An arginine juts from a helix of the target, a phosphopantetheine-binding protein from an unclassified Pseudomonas, putting a positive charge beside an exposed patch of leucine and valine. A 92-residue minibinder lay across this site, facing it with its first and second helices. All the complexes described here were computer models, and the binding outcomes were predicted from them rather than measured.

Target sequence: PKPELGQSRREFVAPQSELEQRLAGIWQELLKVEQVGLHDNFFELGGHSLLVVRLVSRIKTELYVEVPIQDAYLADDLGALAALVARNAGPAEHDYDAIFDALDELEAFDA

Starting binder: DEKKEIVEELIDEFEDLMEDFLDEKFDEVDDAEEDDDDDDEEKEAEDDFFSLLNGFLEFLDYVEELLEEDDITEDELEKAMEDYIEEFLDNQ

The first round combined E15S, M18E and F50L in the binder. E15 and M18 had rested against the target's L50, with E15 also forming a salt bridge to its R54, while F50 had lain on its Q70 and Y73. Under these substitutions, predicted binding was far worse than for the starting design. The variant could not be placed reliably on the target. Losing a charge pair and putting a carboxylate beside a leucine were both plausible costs, but neither was isolated.

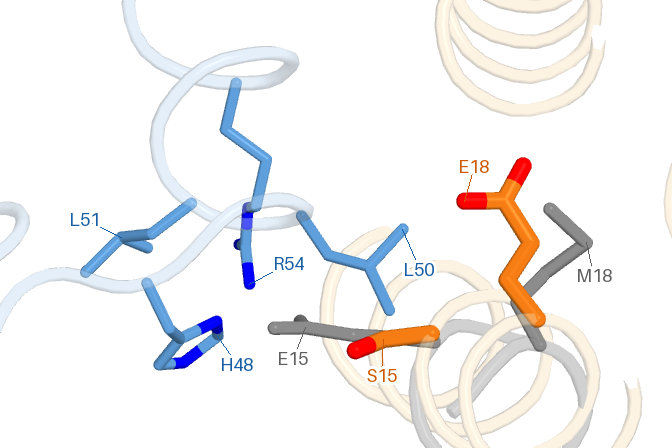
E15S and M18E near the target's L50 and R54, laid onto the earlier pose, with old side chains gray, new ones orange and target residues blue. In every panel, a dashed line is a polar contact in that particular model; the text follows the consensus of the predictions, so the two can differ.

Round two tried D12E, E19D and F50Y. The binder's D12 had paired with the target's R54, E19 had grazed the target's L50, and F50 had covered its Q70 and Y73. Binding was evaluated for the trio, which hurt it badly in the prediction. No trustworthy arrangement emerged, leaving no contacts to explain why such conservative changes cost so much.

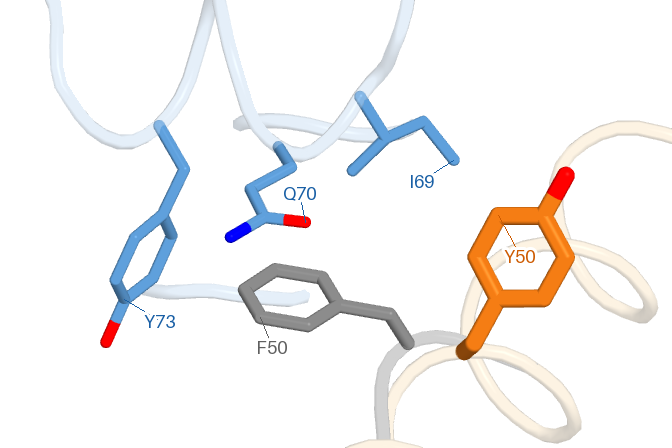
F50Y beside the target's I69, Q70 and Y73, laid onto the earlier pose.

Next came F49Q, L53V and D61Y. The binder's F49 had leaned on the target's S49 and Y73, L53 had nestled among the target's S49, L50, V53 and I69, and D61 had paired with the target's K60. Edited this way, the binder was expected to bind far less strongly. Its position became uncertain, perhaps because it gave up a ring, some hydrophobic reach and a salt bridge at once.

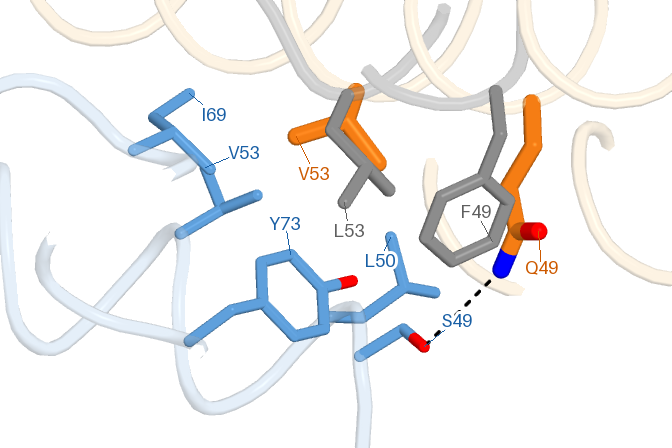
L53V and F49Q with the target's S49, V53, I69 and Y73.

Round four brought D1S, D12E, L22I and F26E. On the binder's first helix, D12 had bridged to the target's R54 and L22 had touched its L50; neither F26 nor D1, in a loop, had any lasting contact. In the model, this variant looked like a better binder than the starting design, and it became the best design so far. The isoleucine stayed against the target's L50, and the binder's E26 gained a hydrogen bond to the target's S49. E12 only brushed the target's R54, which paired with the binder's E8 and E15. Trading an idle aromatic ring for a hydrogen bond acceptor may have helped, though the credit belonged to the whole set.

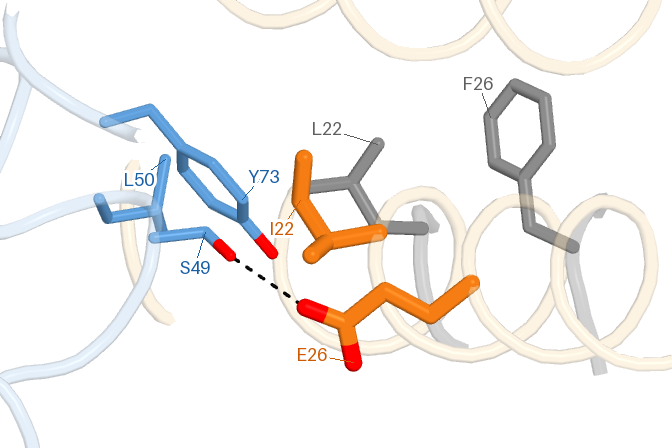
L22I and F26E near the target's S49, L50 and Y73.

On this new base, round five made E12K, F56Y and L60F. The binder's E12 had skimmed the target's R54, while F56 and L60 had flanked the target's V53, reaching its L50 and R54 respectively. Under these substitutions, computed binding was worse. The lysine made no lasting contact, the tyrosine kept the old ones, and the phenylalanine shifted from the target's R54 to its S57. The binder's E8 lost its salt bridge, and its L57 left the target's I69. Added bulk, or a positive charge near the arginine, may have unsettled the fit.

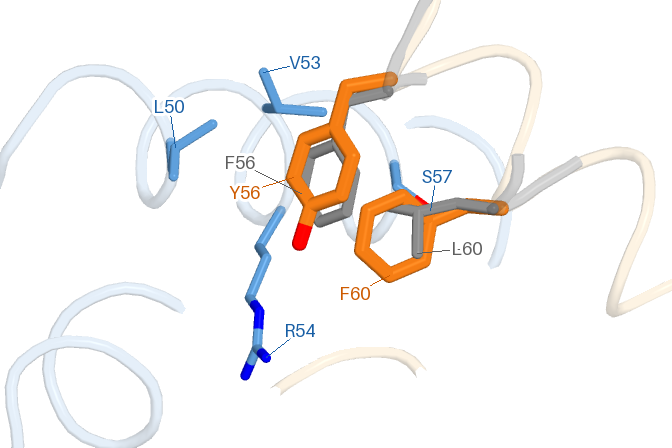
F56Y and L60F with the target's L50, V53, R54 and S57.

Round six tested E15D alone, at the binder glutamate that touched the target's L50 and paired with its R54. When binding was modelled, the substitution hurt it. Aspartate still met the leucine, but the salt bridge was gone. The charge was unchanged, so a side chain shorter by one methylene probably could not carry it far enough.

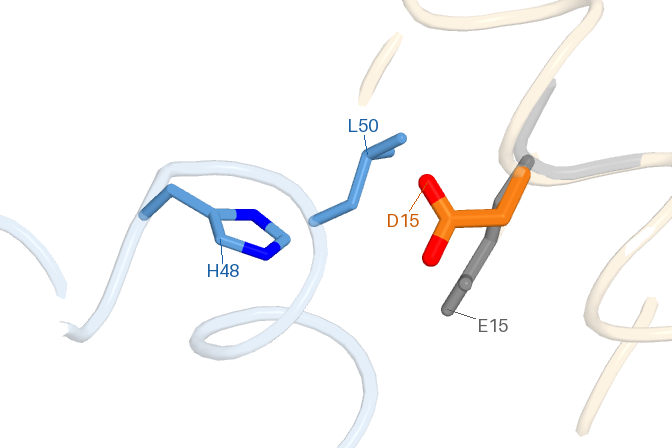
E15D near the target's H48 and L50, with the old binder laid onto the new pose.

Round seven made F49E, where the binder's ring had rested on the target's S49 and Y73. With this substitution, the binder was predicted to bind far less strongly. The glutamate only grazed the serine. The binder's F50 also left the target's Y73 and E8 lost its salt bridge, although E19 settled against the target's L50. The ring had probably supported an aromatic cluster that a carboxylate could not sustain.

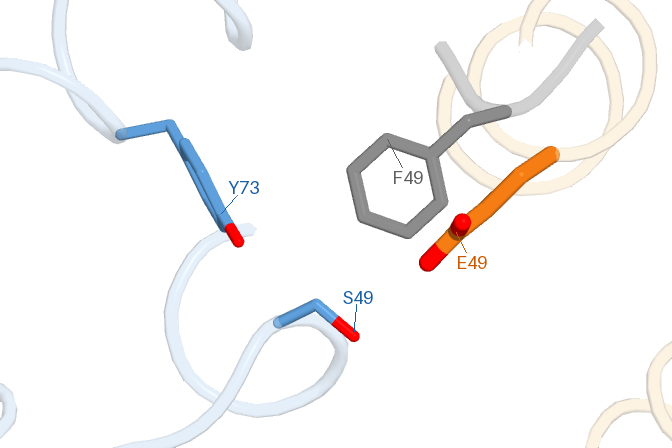
F49E beside the target's S49 and Y73.

Round eight combined I11S, E15Q, F50D and L53M. On the binder's first helix, I11 had brushed the target's R54, and E15 had engaged its L50 and R54. On the second, F50 had covered the target's I69, Q70 and Y73, and L53 the target's S49, V53 and I69. The variant looked like a far worse binder in the model than the best design so far. No dependable complex was found, plausibly because a salt bridge and an aromatic contact were removed together.

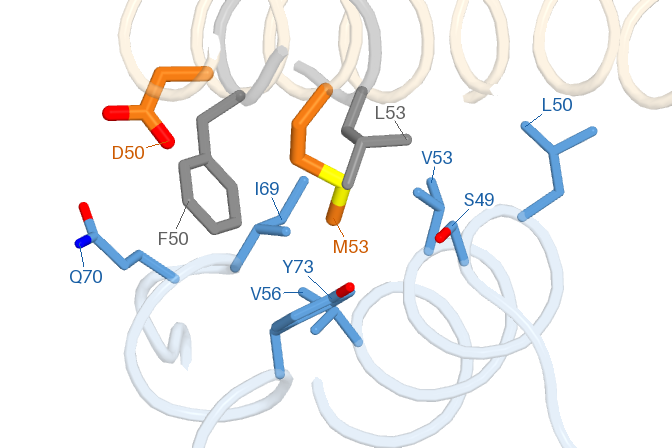
L53M and F50D near the target's V53, I69, Q70 and Y73, laid onto the earlier pose.

Round nine made only V7A, at a position on the binder's first helix that did not consistently touch the target. Under V7A, predicted binding was better, and the substitution was carried forward. The alanine did not touch the target either, so contacts could not explain the gain. Alanine suits a helix better than branched valine does, which may have steadied the binder.

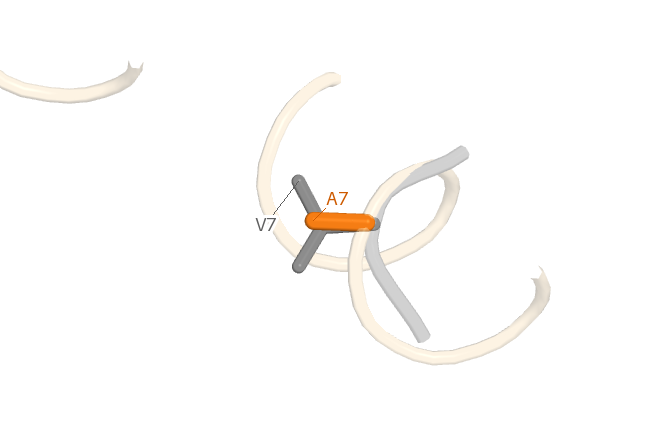
V7A, with no target residue close enough to be drawn.

Round ten introduced E12Y, E19K and F50V. The binder's E12 and E19 had lightly touched the target's R54 and L50 respectively, and F50 had lain across its Q70 and Y73. Evaluated together, the substitutions hurt predicted binding severely. The tyrosine and lysine remained marginal, the valine reached the target's Q70 but not its Y73, and the binder's E8 lost its salt bridge. Both the missing ring and the reduced negative charge could have contributed.

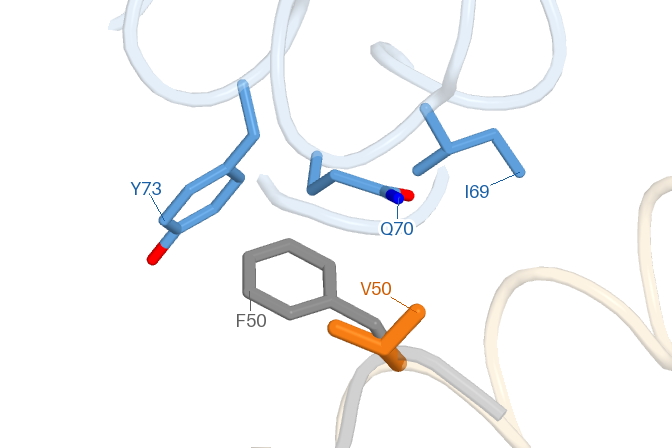
F50V with the target's I69, Q70 and Y73.

Round eleven changed three binder glutamates through E8F, E15Q and E26A. E8 and E15 had paired with the target's R54, E15 had also touched its L50, and E26 by then only skimmed its S49. So edited, the binder was expected to bind far less strongly. The phenylalanine merely brushed the arginine, the alanine lost contact, and the glutamine kept the leucine contact but offered the arginine only a hydrogen bond. The binder's E12 picked up a salt bridge to the target's R54, apparently too little to replace those removed.

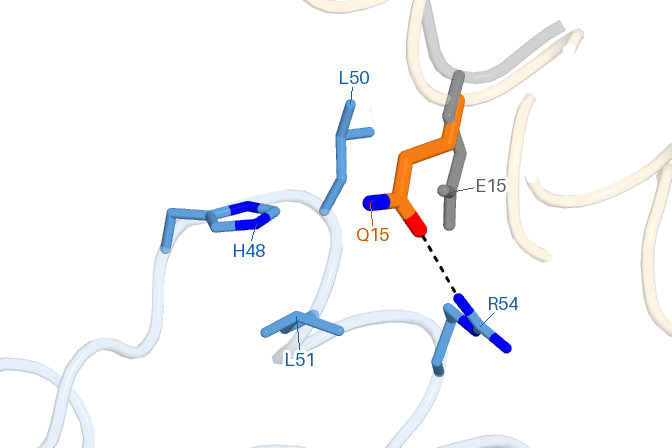
E15Q near the target's H48, L50, L51 and R54.

Round twelve tried F49N, again at the binder ring lying on the target's S49 and Y73. The F49N variant looked, by prediction, like a far worse binder than the best design so far. Asparagine held no lasting contact, though the binder's E19 moved onto the target's L50. Since a neutral amide fared as poorly as glutamate had, the likely problem was the missing ring more than the added charge.

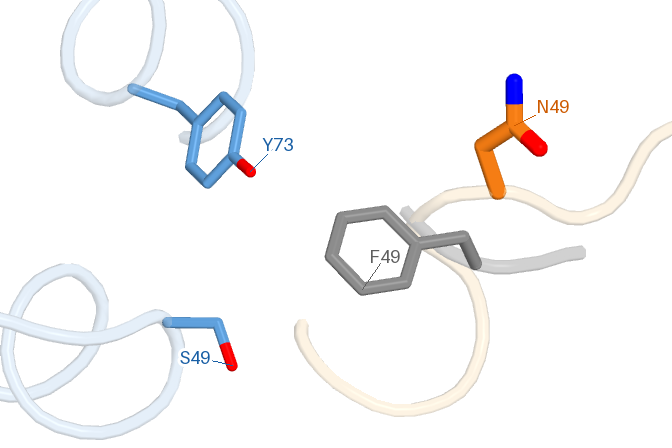
F49N beside the target's S49 and Y73.

Round thirteen tested F50Y alone, where the binder's phenylalanine met the target's Q70 and Y73. Under F50Y, computed binding was essentially unaffected, and the substitution was not kept. Tyrosine made the same contacts, suggesting that the ring mattered and that a hydroxyl was tolerated. With D12E also present in this design, suspicion for round two fell on E19D or on the combination, although the backgrounds differed.

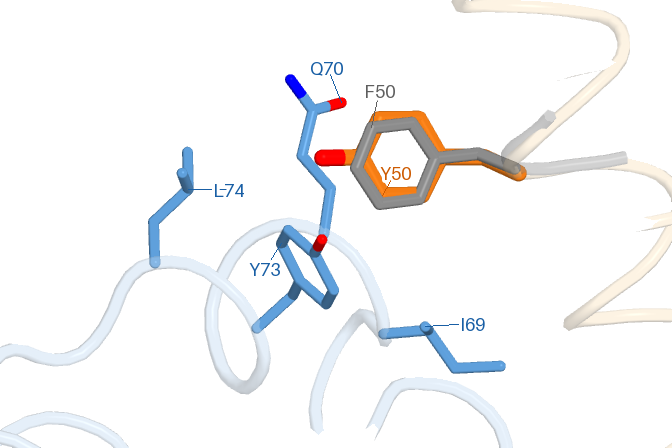
F50Y with the target's I69, Q70, Y73 and L74.

Round fourteen combined E19L, L53M, L57A and L60F. The binder's E19 had grazed the target's L50. Its three leucines had surrounded the target's V53, with L53 also reaching the target's S49 and I69, L57 the target's V56, S57 and I69, and L60 the target's R54 and S57. In the computed evaluation, this set hurt binding greatly. The new leucine settled on the target's L50 and the methionine spread to its V52 and Y73, but the alanine scarcely reached its V53 and the phenylalanine lost its S57. The binder's F49 also slipped off the target's S49, and E64 off the target's T61. New contacts at the margins probably could not make up for a hollow in the middle.

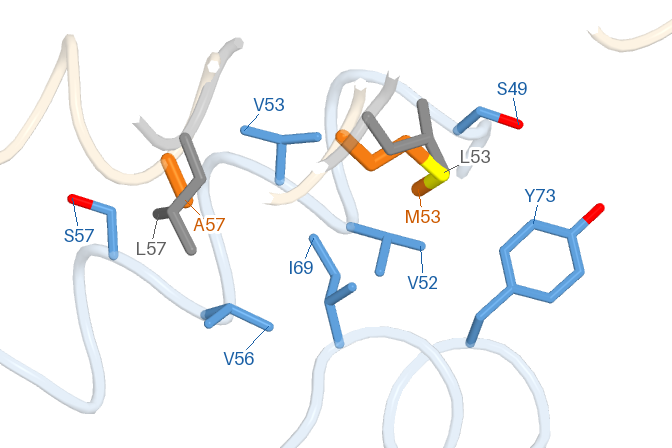
L53M and L57A among the target's V52, V53, V56, S57, I69 and Y73.

Round fifteen brought I11Y, L60Y and E64N. The binder's I11 had brushed the target's R54, L60 had rested on its V53, R54 and S57, and E64 on its T61. With these substitutions, the binder was predicted to bind about as strongly, and none was kept. Y11 lay against the arginine, Y60 retained the leucine's contacts, and N64 only skimmed the target's S57 and T61. The binder's E26 gained a hydrogen bond to the target's Y73. Gains and losses may have cancelled, but there was evidently room for a ring at position 60.

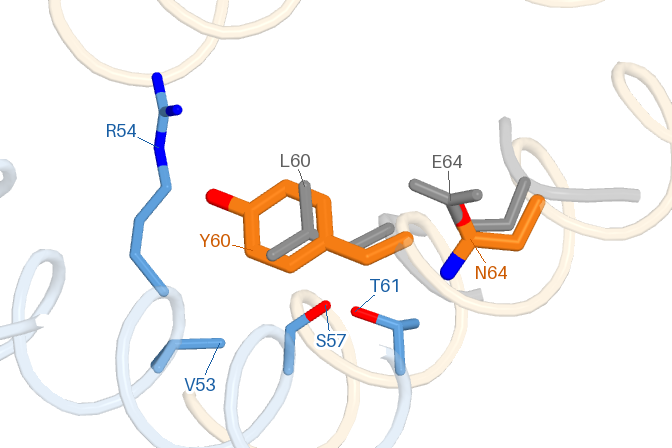
L60Y and E64N with the target's V53, R54, S57 and T61.

Round sixteen made E13R, I22V and F56A. The binder's E13 had stayed clear of the target, I22 had touched the target's L50, and F56 both its L50 and V53. In the model, this variant looked like a better binder than the best design so far, and took its place. The arginine made no lasting contact, the valine still met the target's L50, and the alanine touched only its V53. The binder's L53 and L57 both drew away from the target's I69. The contacts did not explain the improvement, though smaller side chains may have eased the seating of the helices, or the arginine may have stabilized a very acidic binder.

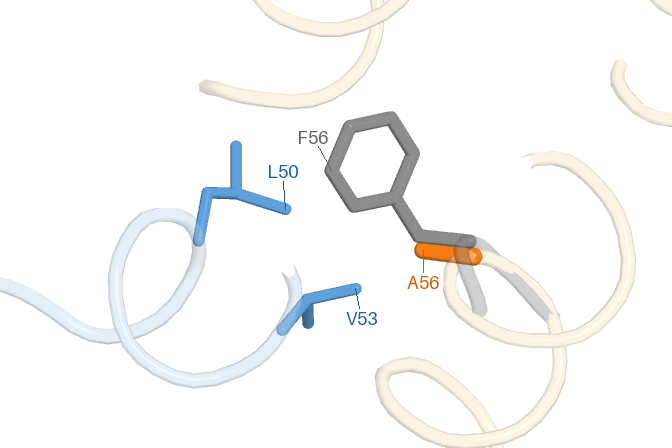
F56A beside the target's L50 and V53.

Round seventeen tried E8D, E19L, A56V and L57Q. The binder's E8 had paired with the target's R54, E19 had grazed its L50, A56 had touched its V53, and L57 had covered its V53, V56 and S57. Under these substitutions, predicted binding was far worse. The aspartate lost contact, the new leucine remained marginal, and the valine added the target's L50. The glutamine abandoned the old contacts for the target's I69, which the binder's L53 also regained. A shortened acid and a polar group in the hydrophobic center were the likeliest costs.

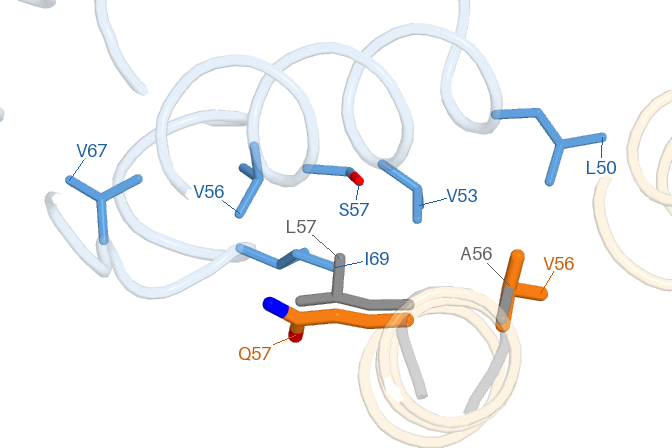
L57Q and A56V near the target's L50, V53, V56, S57 and I69.

Round eighteen made E12Q, at a binder glutamate that only skirted the target's R54. When binding was computed, the substitution neither helped nor hurt, and it was not kept. Glutamine made the same faint contact. This charge was probably dispensable while the binder's E8 and E15 served the arginine.

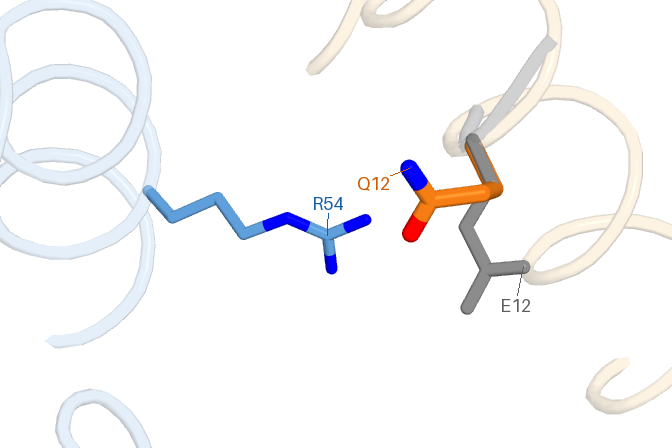
E12Q near the target's R54.

Round nineteen combined D38S, N54Q and M81L. The binder's N54 had brushed the target's I69, while D38 in a loop and M81 on the third helix had no regular contact. Edited this way, the binder was expected to bind just about as strongly, so the earlier design stayed. The glutamine remained marginal and the other two stayed out of contact, although the binder's L53 returned to the target's I69. These positions probably lay too far toward the periphery to matter much.

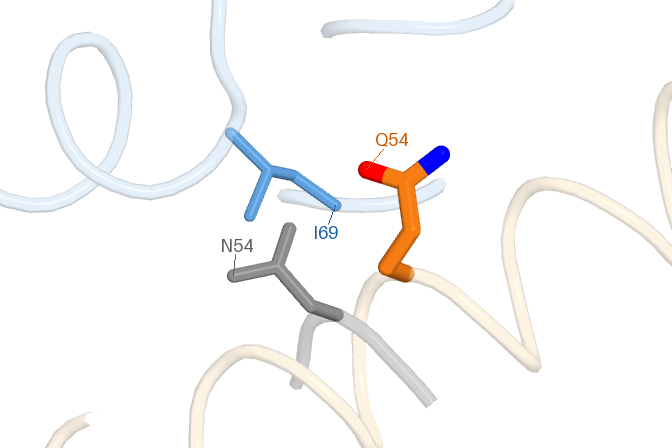
N54Q beside the target's I69.

The best design overall came from round sixteen and carried D1S, V7A, D12E, E13R, L22V, F26E and F56A. It was predicted to bind far better than the starting design, with a confidently modelled interface.

Final binder: SEKKEIAEELIERFEDLMEDFVDEKEDEVDDAEEDDDDDDEEKEAEDDFFSLLNGALEFLDYVEELLEEDDITEDELEKAMEDYIEEFLDNQ

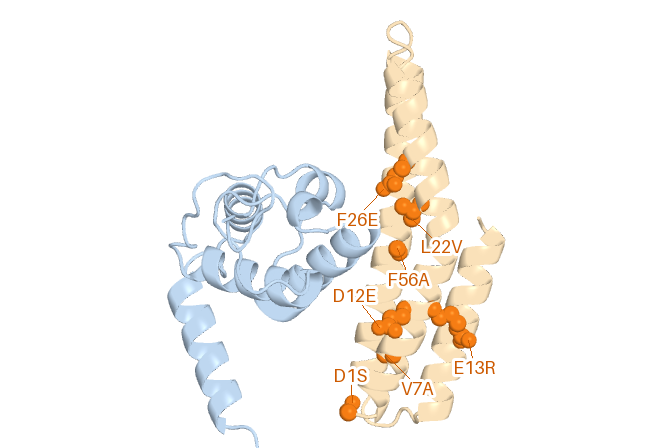
The whole final complex, with the target pale blue, the binder pale orange and side chains that differ from the start shown as orange spheres.

For this target, the predictions favored a hydrophobic center bordered by aromatic rings and well-placed acids. The target's R54 was best met by glutamates at binder positions 8 and 15. Aspartate at 15 appeared too short, while the charge at 12 was optional. The target's Y73 called for rings on the binder, with phenylalanine at 49 and either phenylalanine or tyrosine at 50. Polar replacements at 49 were the clearest thing to avoid.

Around the target's V53, the predictions favored keeping the binder's L53 and L57, although both were only ever changed alongside other residues. Position 60 accommodated leucine or, in one combination, tyrosine, and alanine sufficed at 56. The binder's M18 and V22 covered the target's L50. At the rim, the binder's E26 hydrogen-bonded to the target's S49, D61 paired with the target's K60, and E64 rested on the target's T61, though none was tested alone. Added contacts did not reliably improve predicted binding, so the models favored preserving the rings, central leucines and glutamate salt bridges while varying the positions around them.